How do you get a small protein to hold a surface where positive charges lie beside exposed hydrophobic side chains and the edge of a β-strand? Each asks for different chemistry, and this site on the ribonuclease P protein component from Bacillota presented them all together.

Our target was this sequence: MRKSLRLTKNLEFINVYKSGRRFTNPFFTMYAKKNELGYSRLGVSVSKKVGNSVVRNKIKRRIKEIFRINYDFIKDGWDIVFSVKPPAAKLDYGSIEREIITLLKRGRIYSDKKVYNFNDTVL

The starting design was an 88-residue minibinder: MSLEEFLNELVDQYDLAEFSDLVQLLRIVHRYEKAGNLEAAKTLAQILKERYENSDAHVEFTGGEGGDDDEISFKRIAEEVLEELNKQ

Co-folded model of the target and the binder:
Amino acid sequence: MRKSLRLTKNLEFINVYKSGRRFTNPFFTMYAKKNELGYSRLGVSVSKKVGNSVVRNKIKRRIKEIFRINYDFIKDGWDIVFSVKPPAAKLDYGSIEREIITLLKRGRIYSDKKVYNFNDTVL
Amino acid sequence: MSLEEFLNELVDQYDLAEFSDLVQLLRIVHRYEKAGNLEAAKTLAQILKERYENSDAHVEFTGGEGGDDDEISFKRIAEEVLEELNKQ
């Protein structure tokens, strides 16, 4: 039961890599695949060439934070995986955020106009 | 040249220690599958499984909302891809 669910979860991530849409820049590759869950999920993988475990864990935490803070601008129903490339080790937080958001926009998964329509509910 | 010989030569062009190269090969498996060529898809997946049989190569990832780091071996990835193809 738990083994079956874990293998299914692994296959979900593998399928994002295998058949998802691919967008890349010098720092990251984003893979994105539509899901049927009604919400978006994040995966982050980091090449061992990026650095030691301290460096790799710092980058993973920053990408998770960027995703969490920007979630309201990220469209629902996407499985999204970022693969971190070695040049990203030298980026500061703001540069990581900019590059991540740029990839999400290229994938049409991010919307600047998703302001949540609070004014519409007044009408 | 046999299909297996051709696909082994294709795989020889990749660095199998690199996750990005494994991903490119998995996308080739997917293209064969979409084209209805299950023989080529299964043969390539089988070659990958054999190449990783004694490998400890892995990729680290963090999934979902929080949780600790997970790892998945390239061997396990190749095995799951082949298993999924064999269900067809």

All structures here were modelled, and every verdict on binding is a prediction drawn from those models rather than a measurement. Each mutant was made from the best design so far, which I'll call the incumbent, and compared with it.

Let's begin with F61I, in the binder's first strand, where phenylalanine lay against the target's F13 and S45. With F61I, the binder was predicted to grip far worse. No reliable pose emerged, so there were no new contacts to read. Perhaps isoleucine, which branches close to the backbone, fitted this space poorly.

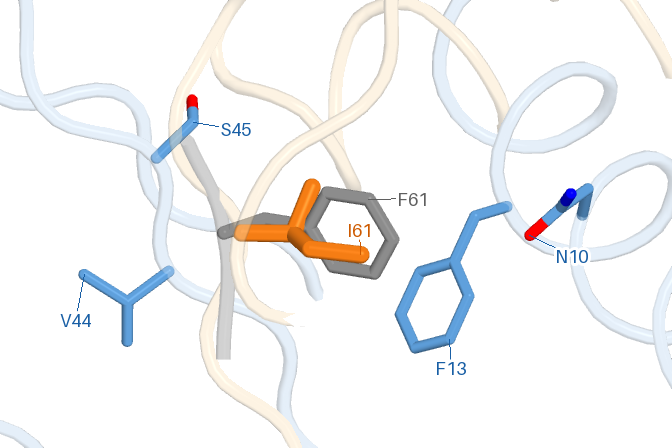
F61I laid onto the earlier pose, with the old side chain gray, the new one orange, and target residues including F13 and S45 blue. Each close-up shows one of several predicted models, with close polar atoms joined by dashes; the text follows the consensus of the predictions, so the two can differ.

V23A+F61L changed the same phenylalanine along with a valine in the binder's second helix, which rested on the target's Y17 and Y31. Here predicted binding held steady, and the starting design stayed. Alanine kept only the target's Y31, and leucine only its F13. Apparently the interface could tolerate some trimming.

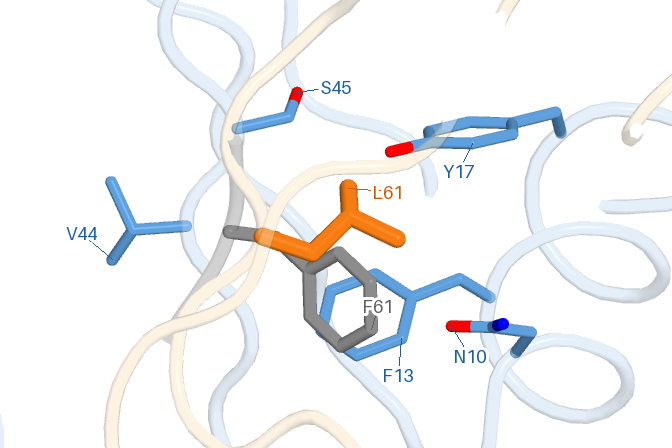
F61L beside the target's F13, Y17 and S45.

F61L+T62S paired that leucine with a change next door, where a loop threonine made a backbone hydrogen bond to the target's V44 and touched its K64. This mutant was expected to gain affinity, and it became the incumbent. Leucine now reached the target's F13, Y17 and S45. Serine kept the backbone bond, lay against the target's V44 and K60, and hydrogen-bonded to its K64, while binder E71 gained a salt bridge to target K48. The smaller serine may have let the strand settle, though neither substitution was tested alone.

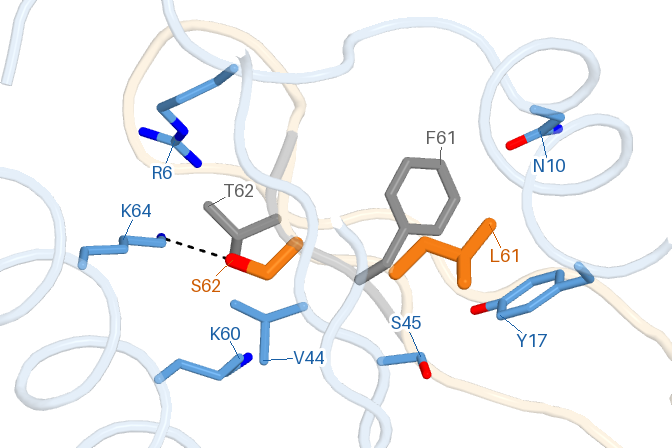
F61L+T62S among the target's Y17, V44, S45, K60 and K64.

E60R reversed a charge in the same strand. The glutamate had formed salt bridges with the target's R56 and K60 and a backbone hydrogen bond with its V46. With E60R, the modelled grip was worse. Arginine only grazed the target's V44 and S45, binder L61 lost target S45, and binder E71 lost its salt bridge. Repulsion from the positive patch was the likely cause.

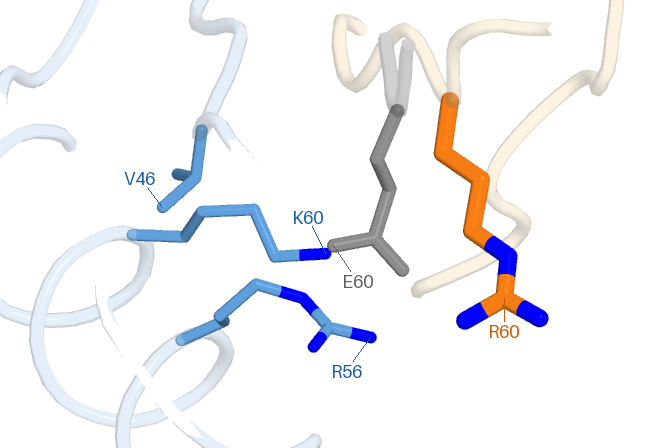
E60R near the target's V46, R56 and K60.

E71S, in the second strand, replaced the glutamate that paired with the target's K48. Here computed binding stayed about level, and the incumbent remained. Serine made no lasting contact, which suggested that the salt bridge had been worth little, as is common for charge pairs exposed to water.

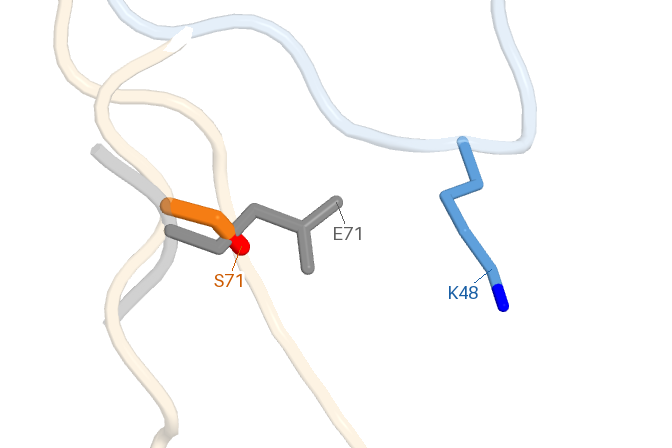
E71S with the target's K48.

Back in the second helix, H30F replaced a histidine that leaned on the target's K18 and S19. The mutant was predicted to lose a great deal of affinity. Phenylalanine kept only the lysine contact; elsewhere, binder V59 gained target S45 and binder S62 lost target K60. Histidine's polar ring may have suited this polar spot better than a purely hydrocarbon one.

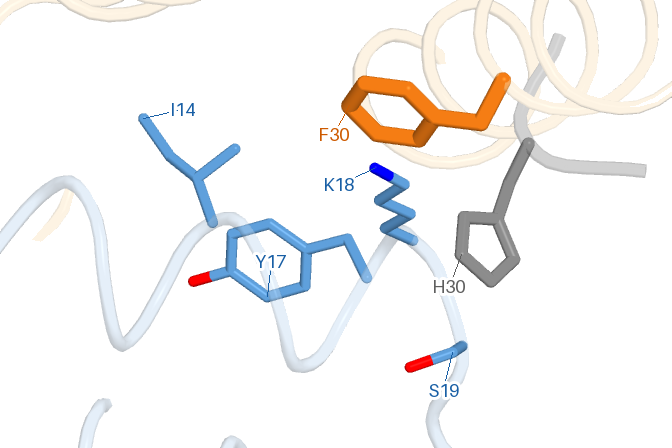
H30F beside the target's Y17, K18 and S19.

Now consider R27Y+I72M. The arginine, also in the second helix, hydrogen-bonded to the backbone of the target's Y17 and G20 and lay along its K18. The isoleucine, in the second strand, touched the target's N10. With this pair, the predicted grip was far worse. Tyrosine merely brushed the target's K18, although methionine reached both its N10 and I14, and binder E33 and V59 gained contacts. Arginine is well suited to the free carbonyls at the end of a helix, so I would suspect the lost hydrogen bonds, but the pair did not isolate them.

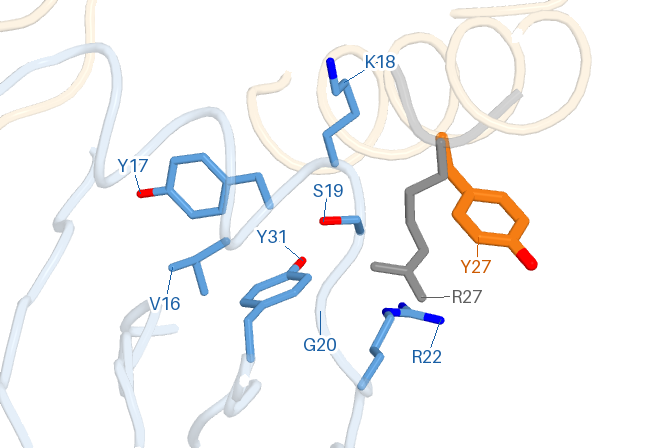
R27Y near the target's Y17, K18 and G20.

V23L+G66L enlarged both the valine on the target's Y17 and Y31 and a loop glycine that had no regular partner. Here the substitutions lowered predicted binding. Binder L23 still met both tyrosines, L66 stayed clear of the target, and V59 gained the target's S45 and V46. Those contacts did not explain the loss; leucine's shape or the loop's reduced flexibility might have mattered.

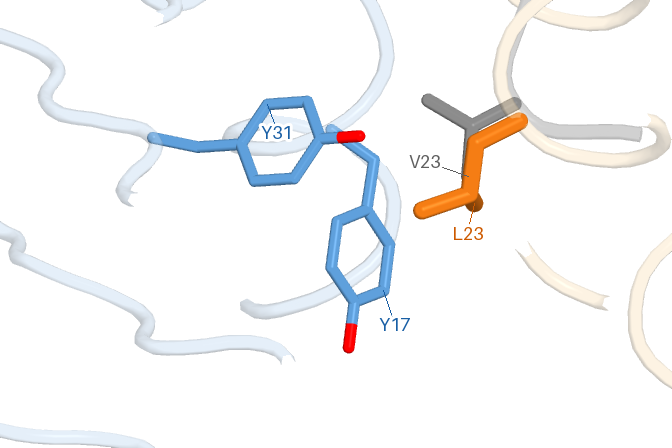
V23L against the target's Y17 and Y31.

E33R+L61M changed a second-helix glutamate that only skimmed the target's K18, together with the leucine on its F13, Y17 and S45. This mutant was expected to lose much of its affinity. Arginine found no stable partner, and methionine kept only the target's F13. Binder E84 also left target L11 for a salt bridge with target K18. Either the thinner packing or the added positive charge near a basic surface could have been responsible.

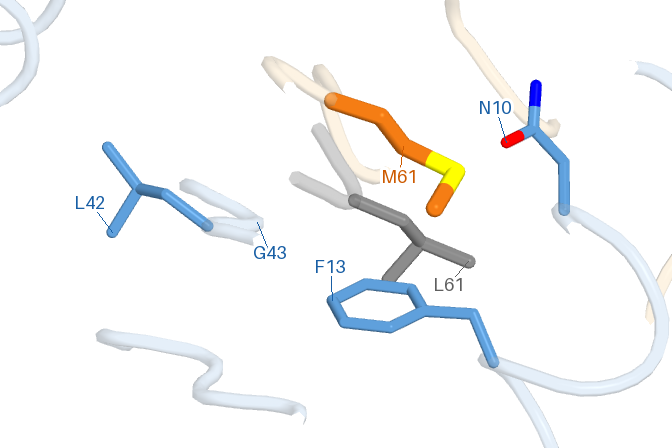
L61M near the target's N10, F13, L42 and G43, with the old binder laid onto the new pose.

L61S+K75L made that same leucine small and polar, and replaced a fourth-helix lysine that had no persistent contact with the target. With these, the modelled grip was far worse. The binder shifted, and serine touched the target's R6 and hydrogen-bonded to the backbone of its L7, while the new leucine remained unengaged. Fresh contacts formed elsewhere, but the losses included the backbone bond from binder E60 to target V46. Position 61 plausibly needed hydrophobic bulk to keep the strand in place, though K75L could have contributed.

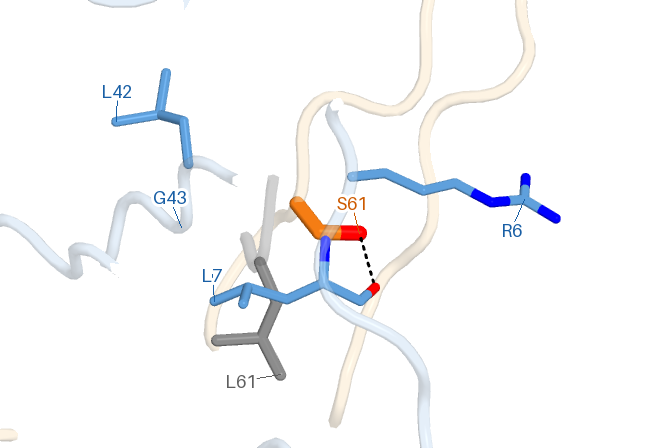
L61S near the target's R6 and L7, with the old binder laid onto the new pose.

V23K put a long, charged side chain where valine sat against the target's Y17 and Y31. Here computed binding fell. Yet lysine kept both tyrosine contacts and added hydrogen bonds to the target's Y31 and S83. Stripping water from a charged group is costly, and the new bonds may not have repaid that cost.

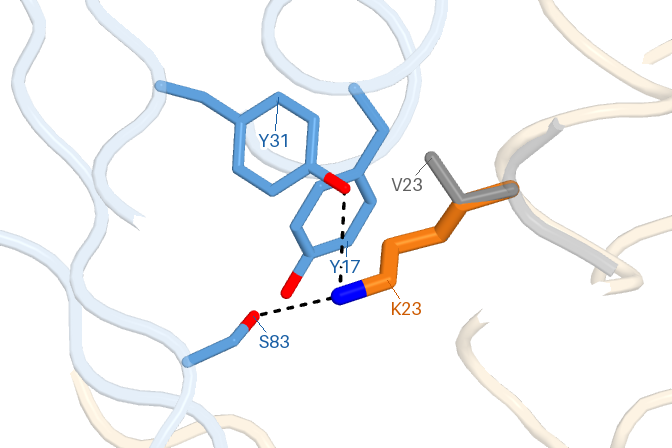
V23K with the target's Y17, Y31 and S83.

E33Y+E84F exchanged two glutamates for aromatic residues. The former had just reached the target's K18, and the latter, in the fourth helix, rested on its L11. The mutant was predicted to lose affinity heavily. It gave no trustworthy pose, so contacts could not tell us why, or which substitution mattered.

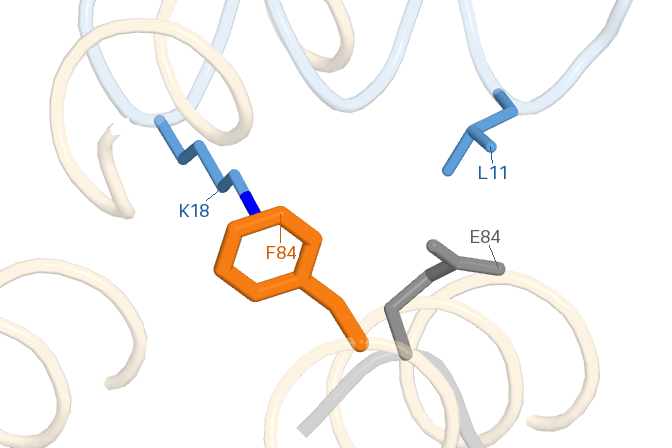
E84F laid onto the earlier pose, near the target's L11 and K18.

E80I, one turn back along the fourth helix, replaced a glutamate lying against the target's I14. With E80I, the binder was predicted to grip better, and this became the incumbent. Isoleucine touched the same target residue, so the gain probably came from a better chemical match: a hydrophobic side chain now faced another, with no carboxylate to be shielded from water.

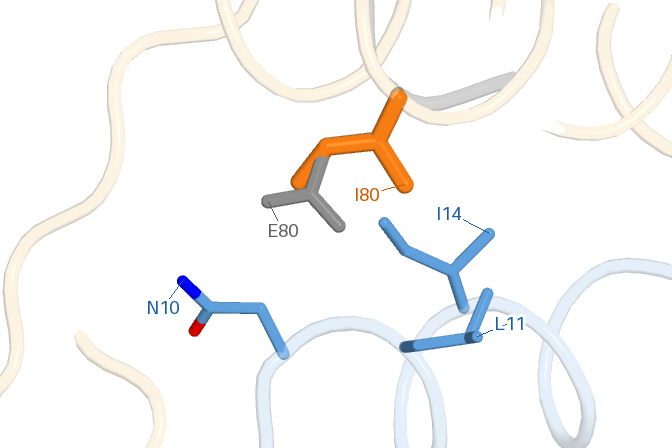
E80I beside the target's N10, L11 and I14.

E60F+D69S removed two acids. The strand glutamate, you'll recall, paired with the target's R56 and K60, and the loop aspartate also paired with that lysine. Here the substitutions raised predicted binding, and both were carried forward. Phenylalanine kept the backbone bond to the target's V46 and nestled against its V46, K48 and R56, while the new serine had no lasting partner. Binder S62 gained a hydrogen bond to the backbone of target V44 but lost the one to target K64. Binder L61 and E71 let go of target Y17 and K48, respectively.

Lysine and arginine have long hydrocarbon stems, and covering them with a ring may have been worth more than pairing their charges. Still, the credit belongs to the two substitutions together.

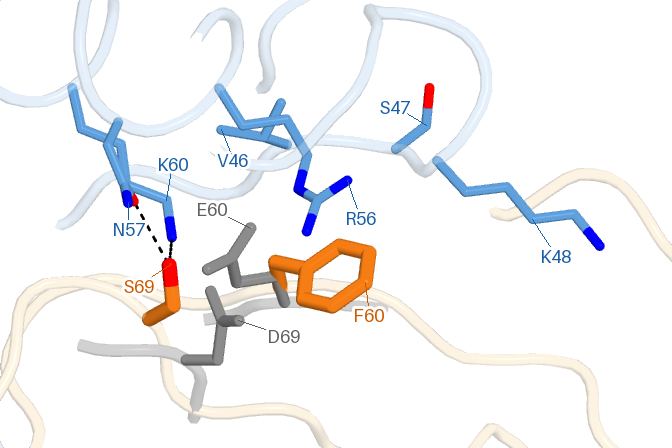
E60F+D69S among the target's V46, K48, R56 and K60.

G63V added a side chain to the loop after the first strand, where glycine lightly touched the target's L7 and T8. This mutant was expected to keep about the incumbent's affinity, and it was not adopted. Valine met the target's T8, K9 and F13, binder L61 regained target Y17, and binder E65 formed a salt bridge with target R6. Strain in the loop may have offset those additions.

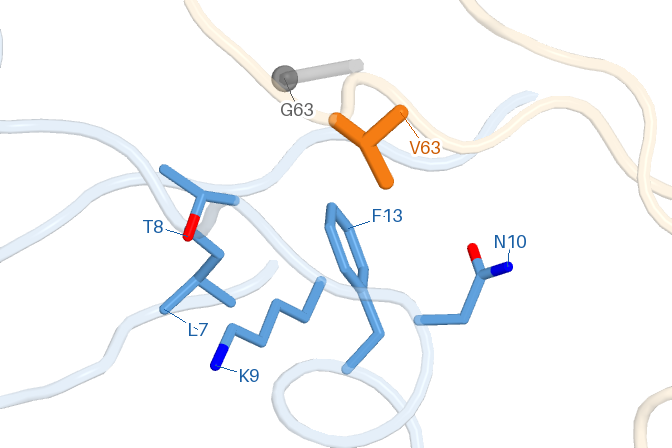
G63V near the target's L7, T8, K9 and F13.

V23I added one carbon to the valine on the target's Y17 and Y31. With V23I, the modelled grip was about the same, so valine stayed. Isoleucine touched the same tyrosines, presumably because it shares valine's branching and hydrophobic character.

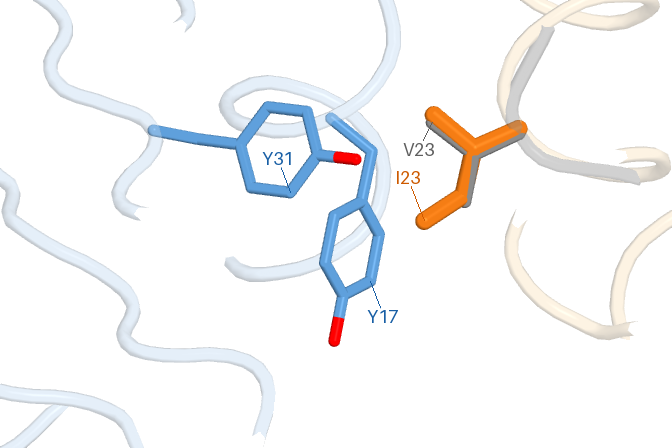
V23I against the target's Y17 and Y31.

The best design of the series therefore carried E60F+F61L+T62S+D69S+E80I. It was predicted to bind far better than the start, with a confidently modelled interface.

Its sequence was: MSLEEFLNELVDQYDLAEFSDLVQLLRIVHRYEKAGNLEAAKTLAQILKERYENSDAHVFLSGGEGGDSDEISFKRIAEIVLEELNKQ

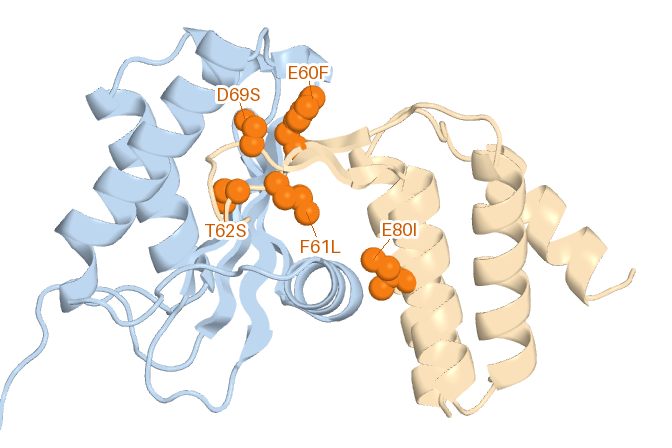
The whole final complex, with the target pale blue, the binder pale orange, and side chains that differ from the start as orange spheres.

So what did this target want from a binder? The predictions favored a strand whose backbone, at positions 60 and 62, bonded to the target's V46 and V44. Along it, they favored phenylalanine at 60, accompanied by serine at 69, and a small serine at 62. Position 61 did best with leucine or phenylalanine against the target's F13.

In the binder's second helix, they favored valine or isoleucine at 23 against the target's tyrosines, arginine at 27 for the target's backbone, and histidine at 30. In the fourth helix, they favored isoleucine at 80, joining binder I77 on target I14. The best design also kept binder E18, F19, I72 and E84 on target K49, Y17, N10 and L11, respectively, though none was varied alone.

The predictions argued against positive charge at binder positions 23 and 60, isoleucine at 61 and phenylalanine at 30. Less directly, through paired substitutions, they argued against methionine or serine at 61 and against giving up binder R27, E33 or E84. Basic as this site was, the models could spare several salt bridges, and they favored well-fitted hydrophobic side chains around intact backbone hydrogen bonds.